Tuning a nanobody against a Paenibacillus phage tail protein

Our target is a phage tail protein from Paenibacillus, possibly a single domain of it: MSNSLGGLREARANLRRLESTIPRAVNAAINRAGQMVKTEATRQVRETYTVKAKSVNEQIQIRRSSPSTLSLRLSSKGGNLPLIRFKTSPSKPPAKQPRVLKAEVKKGVRKPIKGAFVTQVGGHVGVLKRVGRARLPIKELYGPAVPVMLDNEEIRDKLEQVARRSLEDRLEHEMRRLTGGST

Our starting binder is a nanobody of 122 residues: QVQLVESGGGSVQPGESLRLSCQASGRILNIYSMAWYRQAPGKQRELVARILGDSSFNYGDSAWGRFTISRDNTRNTVYLQMTSLNVEDTAVYYCNGNPGIITLGPDDGDYWGRGTQVTVSS

Computed backbone of the complex, before any changes:
């Protein structure tokens, strides 16, 4: 049971009190709240980083609840994201490469990357840079993975707040439905 | 699967220090946050200290200023350095690990150790 920074203590107690009586309603509330928390996690990442929402969503996993488990786990795993998934200038292979490619991984922090360029590589667009002075070899550049971007106490606190409110709202809705729609 | 084993508890006198260790089986890097909780007789379990993967941390009300949490990912170990201990710190101390960002449900879905006893007495 967690009760540190406003946590989910009361919400968990409510779920435990109701789990044997209305397990399908509890399950529905949990899964609804889980989706709302996933949406908020993506929003929180994108408030700081220029990463595309699709790239964030691909690295956030939900293990959904069932009436027999009554447990949903939101987690994040994945590798570093290709730099092209962030804001870059240019963002597509240009007819003429500029002198300096610029990348904005964190919002408001735009950095030049000397020697980098945007081109097609193996069926996708990427930001590449030569390893040495020779024309080859080249390597693709990467930004942080979503787990790294989510590793933030302020984001955790916000997600717990959204979870708490979502669970409360959903349980009230289900209780009203089960008691005839007016209480 | 992660198992957490606490060590370093024992009996000490007021004003002394103890260092608790929590050894995780498997990769501690797969655990999003680690924490120490404690439970005194007749009281609810309470947070003592928490550490995230980036070494950020929060302290519980009762541990403010006297306790320090740290994490050694190469040894799969989390530590709680306790100083200036007093009788009110007597409790079972539990290691906790959260393997995801958040778990929704009646249970928190965390890993818990068996606990280690800390006794502070004259």

The site combines a target strand, L72 to S76, with neighboring helices and loops. At the start, the binder's CDR3 runs along that strand: I101 and I102 make backbone hydrogen bonds with target L74, and L104 makes one with target L72. Binder residues 103 and 105 to 108 reach toward target R12 and R16.

Every structure and outcome here is computed, and nothing is measured. Numbering is sequential along each chain, with no antibody scheme. Each variant is compared with the parent, meaning the best design so far.

We begin with Y to W at position 32, N to W at 58 and G to I at 100. Y32 grazes target L150 and R156, N58 has no lasting contact, and G100 brushes target L74 and S75. The variant underperforms in silico and yields no reliable pose. All three swaps add bulk, so crowding is plausible, but we cannot blame any one of them.

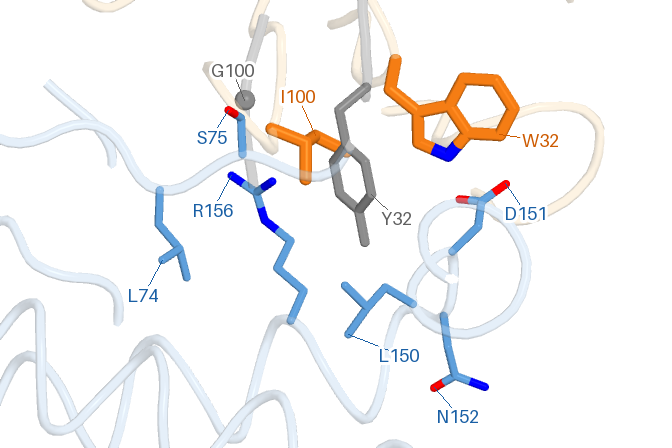
G to I at 100 and Y to W at 32 near target L74, S75, L150 and R156, with old side chains gray, new ones orange and the target blue. In every panel, a dashed line is a polar contact in that particular model; the text counts only contacts that most of the models share.

The next variant has Y to F at position 32, N to D at 58 and G to K at 105, where the glycine backbone hydrogen bonds to target R12. The modelled interaction gets much weaker, and the binder cannot be placed with confidence. A lysine near R12 may be repelled, though the other swaps could matter too.

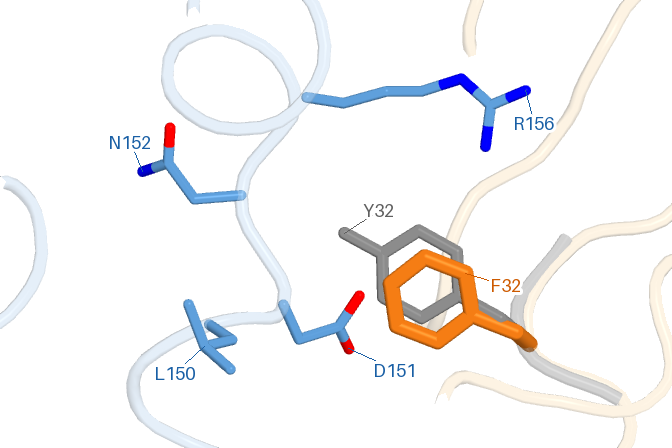
Y to F at 32, with target L150, D151 and R156.

Now take S to K at position 56, I to E at 102 and L to R at 104. S56 has no regular partner, I102 lies against target L8, L74 and E160, and L104 rests on target A33 and L72. These swaps are predicted to diminish binding sharply, and no convincing pose emerges. Charges at two largely nonpolar contacts are the likely trouble, since burying a charge costs it its surrounding water.

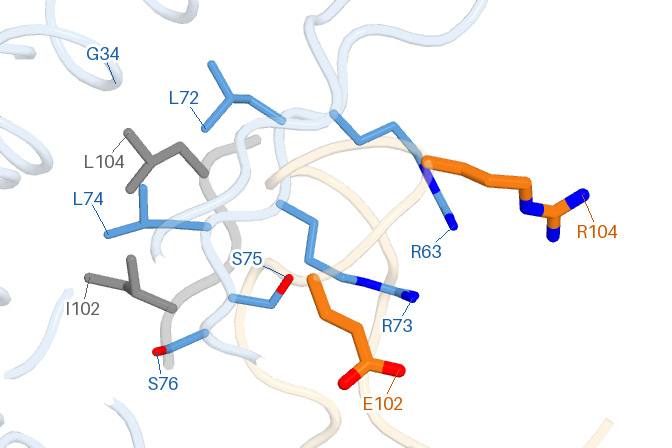
I to E at 102 and L to R at 104, with target G34 and L72 to S76.

A single swap follows, D to E at position 54, a CDR2 residue without a consistent target contact. The predicted effect is positive, and this becomes the parent. E54 finds no partner either, but the pose shifts. Binder I102 trades side-chain contact with target L74 for L159, T103 gains contacts with target R12 and R73, and D107 and D108 lose theirs with R12. The contacts do not explain how the longer side chain brings this about.

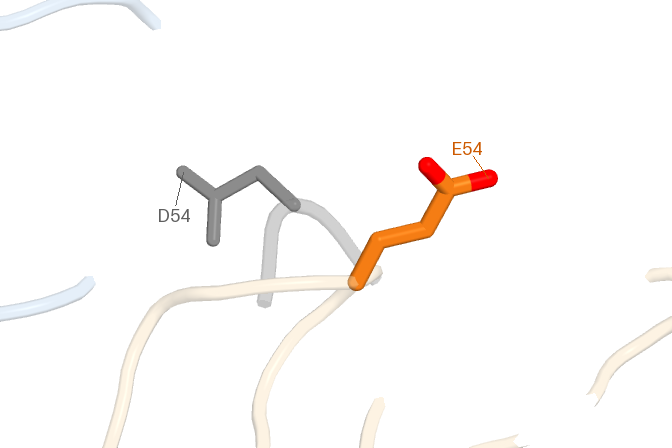
D to E at 54, with no target residue close enough to draw.

On this parent we try I to R at position 102, L to F at 104 and G to S at 109. I102 now sits against target V37, L159 and E160, L104 still meets A33 and L72, and G109 skims target R12. The variant is far inferior by the score and has no dependable pose. Arginine may suit the nonpolar V37 and L159 poorly, but its effect is not isolated.

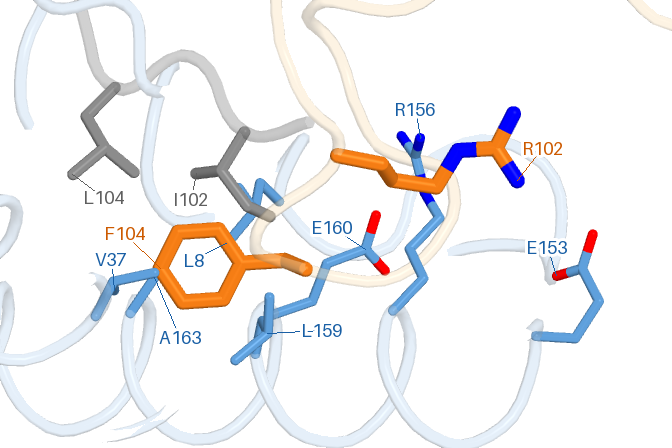
I to R at 102 and L to F at 104, with target V37, L159, E160 and A163.

Then come S to I at position 56, F to S at 57 and N to D at 98. The old residues lightly touch target V148, D151 and R156, respectively. The modelled interaction gets weaker. D98 forms a salt bridge with R156, but positions 56 and 57 lose touch with the target. The pose shifts, exchanging several contacts and breaking the bridge from binder R50 to target E153. One new charge pair evidently need not pay for everything else that moves.

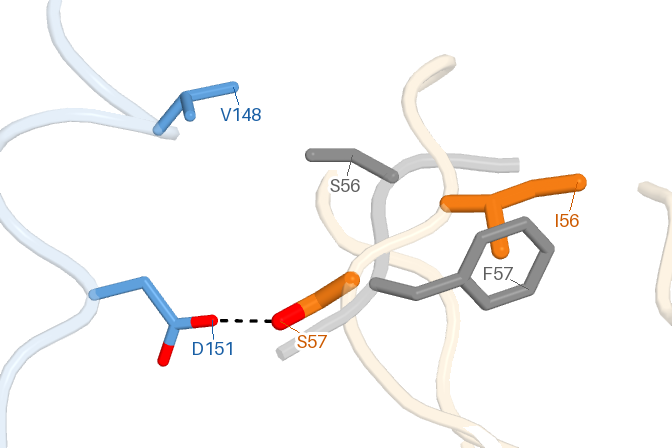
S to I at 56 and F to S at 57, with target V148 and D151.

Consider I to V at position 102, T to G at 103 and G to R at 109. I102 contacts target V37, L159 and E160, T103 hydrogen bonds to target R12 and leans on R73, and G109 is just within reach of R12. The predicted effect is strongly negative, with the placement left uncertain. Valine offers less packing surface, glycine could loosen the strand pairing, and arginine could repel R12, so any of them may contribute.

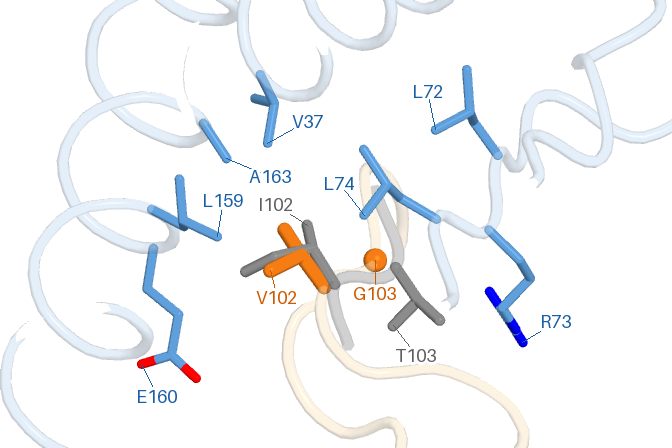
I to V at 102 and T to G at 103, with target V37, R73, L74 and L159.

Here is L to F at position 104 by itself, replacing the leucine that rests on target A33 and L72. This variant underperforms the parent in silico. The ring keeps those contacts and the backbone bond, and also reaches target I30, A163 and L167. However, the pose shifts, and the binder loses Y32 against target S75, the R50 bridge to E153 and the T103 backbone bond to R12. The extra packing may come at the expense of fit elsewhere.

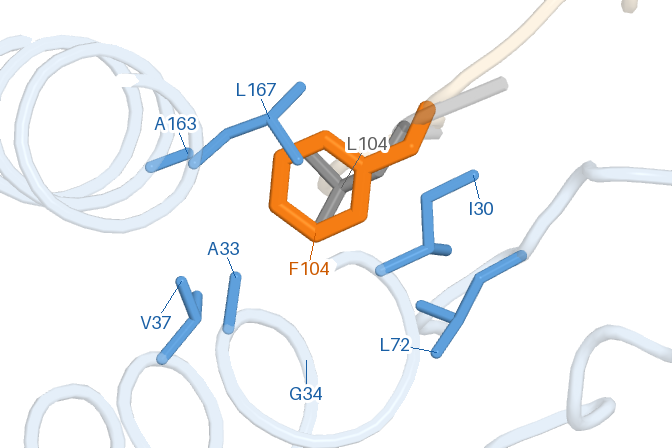
L to F at 104, with target I30, A33, L72, A163 and L167.

We now combine L to F at position 104 with L to F at 52 and E to G at 54. L104 touches target A33 and L72, L52 lies against target D151, and E54 has no stable contact. The combination is predicted to boost binding and becomes the parent. F104 settles among target I30, A33, G34, L72, A163 and L167. F52 spreads over target P147, V148 and D151, G54 approaches the target loop from K77 to G79, and in the shifted pose binder Y32 hydrogen bonds to the backbone of P147. Since F104 alone scored lower, the CDR2 swaps presumably make the difference, either themselves or by allowing a pose that suits the ring.

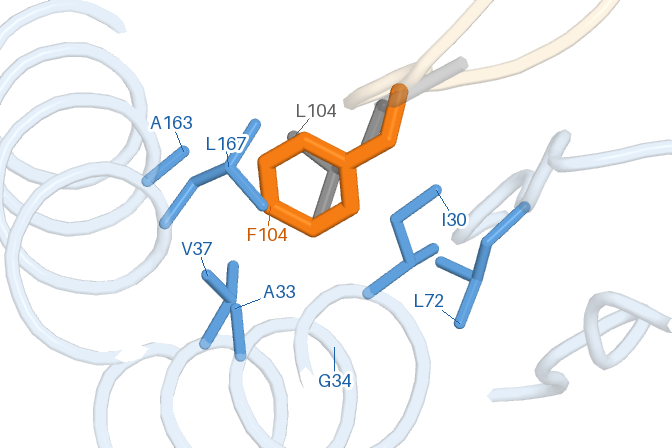
L to F at 104 in the three-swap variant, with target I30, A33, G34, L72, A163 and L167.

Next we make G to S at position 53 and N to R at 98, whose old residues graze target K77 and R156, respectively. The predicted effect is about neutral, so the parent stays. S53 presses against K77, and R98 lies against R156 despite their like charges. Binder D108 gains salt bridges with target R63 and R73, while I101 loses target L150 and I102 loses A163. Gains and losses may simply cancel.

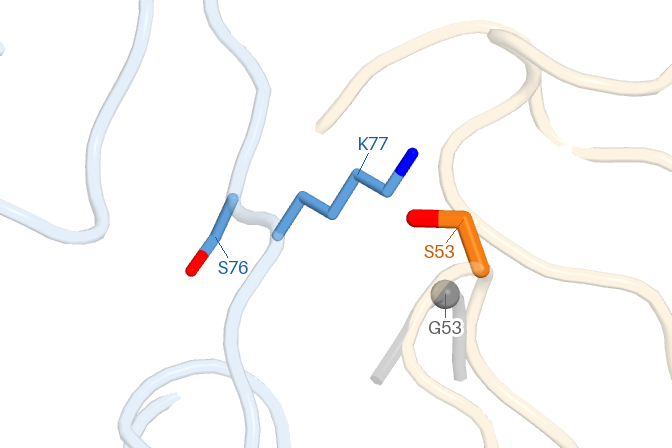
G to S at 53, with target S76 and K77.

Another variant carries L to Q at position 29, G to E at 54 and G to V at 105. L29 brushes target K77, G54 skirts K77 to G79, and G105 passes by target L70 and S71. It is inferior by the score. Q29 stays near K77 and V105 gains packing with S71, but E54 loses touch with the loop. Either glycine may permit a close approach or a turn that larger residues hinder.

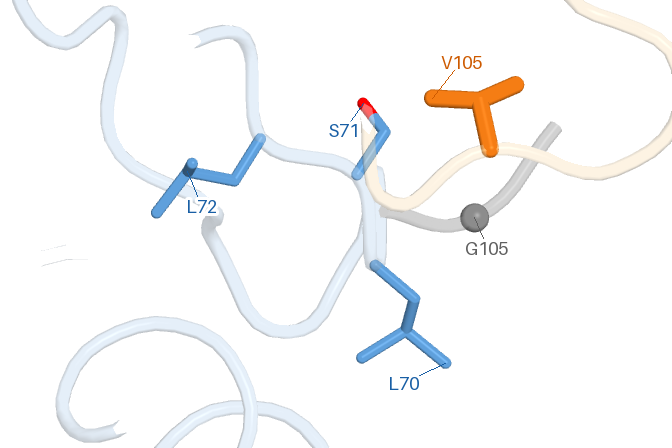
G to V at 105, with target L70, S71 and L72.

What about N to S at position 58, where the asparagine now hydrogen bonds to target D151? The modelled interaction is essentially unchanged, and we keep the parent. Serine makes the same bond, which suggests that either small polar side chain will do.

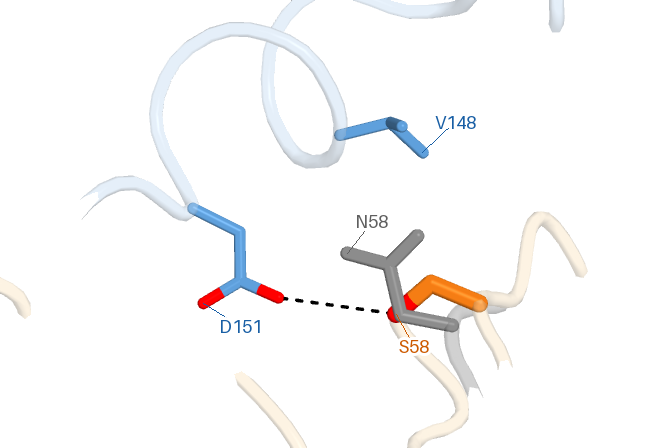
N to S at 58, with target V148 and D151.

In CDR1 we try N to R at position 30, a residue in faint contact with target S75. The swap is predicted to diminish binding substantially. R30 ends up at the edge of target R73, and although some contacts are added, binder I101 loses target L150 and F104 loses G34. Repulsion between the arginines is possible, but so light a contact does not fully explain the drop.

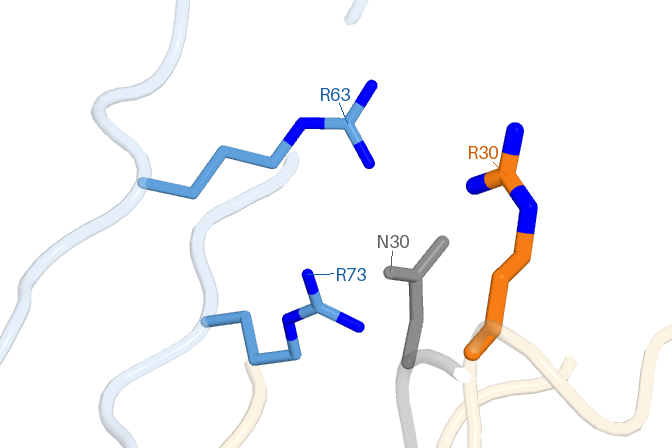
N to R at 30, with target R63 and R73.

Back in CDR3, we make G to L at position 100, F to N at 104 and P to S at 106. G100 skims target R73 to S75, F104 occupies the nonpolar pocket around target I30 and L167, and P106 brushes target T69 to S71. The variant underperforms badly in silico. It adopts a different pose, with L100 pairing with the L72 backbone and touching L167, N104 displaced toward target R156, and S106 out of contact. Leucine seems to take over a site that polar asparagine fits poorly.

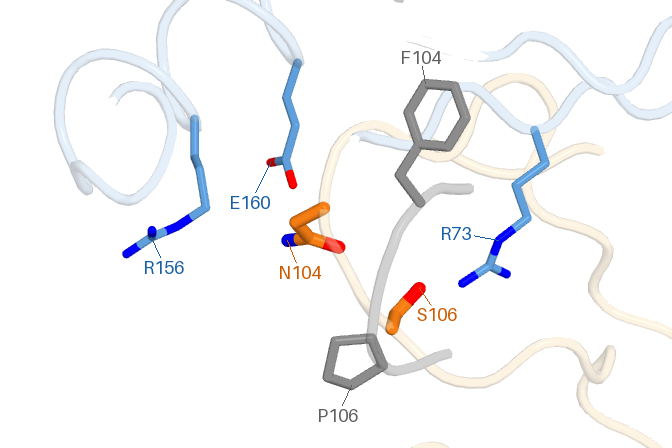
F to N at 104 and P to S at 106, with target R73, R156 and E160.

Now for T to P at position 103, where the threonine hydrogen bonds to target R73. The modelled interaction gets far weaker. Proline only grazes target L72 and R73, binder Y32 loses target P147, and I101 loses L150. Proline has no hydroxyl or backbone NH and fits strands poorly, so it probably disturbs the pairing on either side.

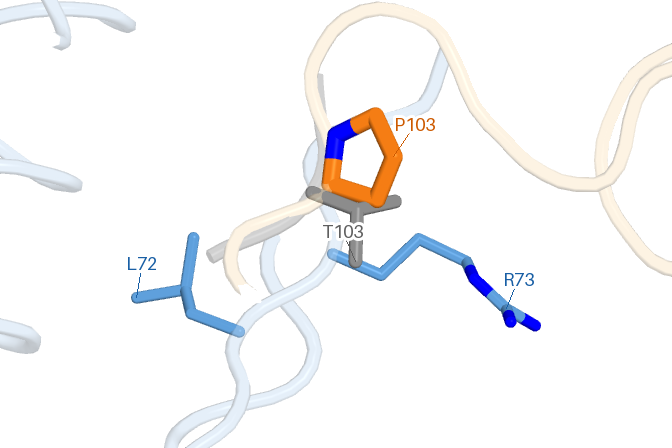
T to P at 103, with target L72 and R73.

We pair F to T at position 57 with N to S at 58. F57 just reaches target V148, and N58 hydrogen bonds to target D151. The variant is superior by the score and becomes the parent. T57 has no persistent contact, S58 only brushes D151, and binder I102 loses target V37, so the contacts offer no explanation. Because S58 alone was neutral, T57 or the pairing is the likely cause.

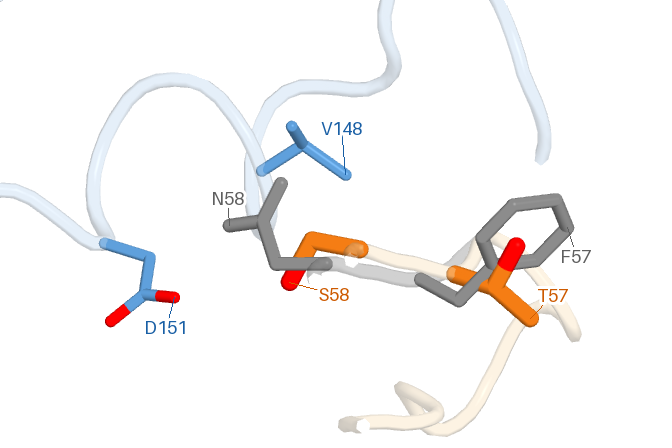
F to T at 57 and N to S at 58, with target V148 and D151.

From there we test G to W at position 100 and F to Q at 104. G100 lies close to target R73 to S75 and R156, while F104 fills its pocket beside target L72. The predicted effect is heavily negative, and no trustworthy pose is found. Tryptophan may crowd the strand, and glutamine is probably a poor match for the nonpolar pocket.

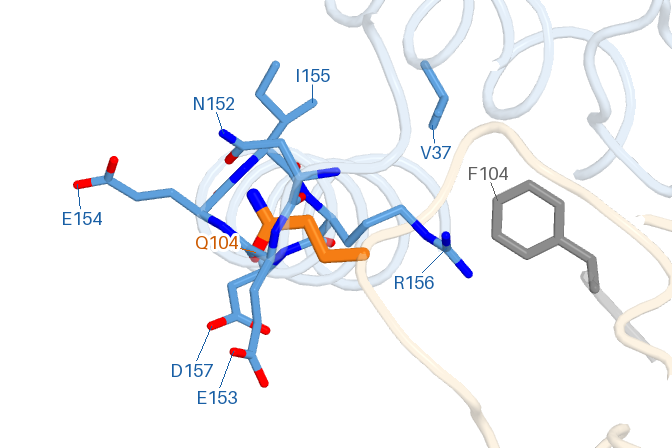
F to Q at 104, with target V37, E153, I155 and R156.

We also try T to R at position 103 and F to N at 104, replacing the residues that bond to target R73 and pack among target I30, A33 and L167. Binding is predicted to diminish greatly, and the pose is unresolved. The likely costs are a positive charge facing R73 and the loss of the ring's packing.

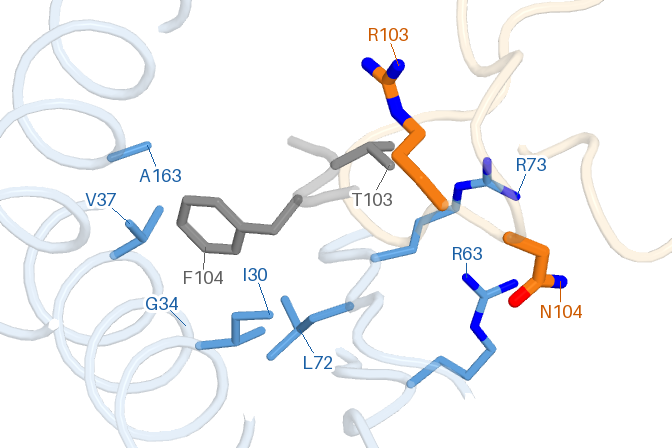
T to R at 103 and F to N at 104, with target I30, V37, L72, R73 and A163.

The best design overall carries F52, G54, T57, S58 and F104. It far outperforms the start in silico, and its interface is predicted with confidence: QVQLVESGGGSVQPGESLRLSCQASGRILNIYSMAWYRQAPGKQRELVARIFGGSSTSYGDSAWGRFTISRDNTRNTVYLQMTSLNVEDTAVYYCNGNPGIITFGPDDGDYWGRGTQVTVSS

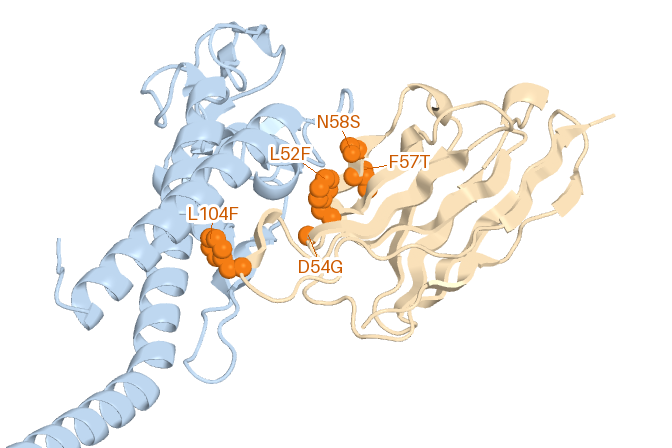
The final complex, with the target pale blue, the binder pale orange and the side chains that differ from the start as orange spheres.

So what does this target want? The predictions favor a CDR3 that pairs with the target backbone at L72 and L74 and presents nonpolar side chains to the helices alongside. Binder I101 reaches target L150, I102 meets L159 and A163, and F104 fills the pocket of I30, A33, L72, A163 and L167, though that ring wins out only in the company of the CDR2 swaps. Between them, T103 supplies a small polar partner for target R73.

Outside CDR3, the predictions favor aromatic binder residues at 32 and 52 against target P147, with F52 also covering V148. Binder R50 pairs with target D151, S56 hydrogen bonds to target N80, and positions 54, 57 and 58 are small in the best design.

The clearest things to avoid are proline at binder position 103 and arginine at 30, each of which is predicted to do great harm alone. Charged or polar residues at 102 and 104 and bulk at 100 also accompany weaker predicted binding every time they appear, although always alongside other swaps.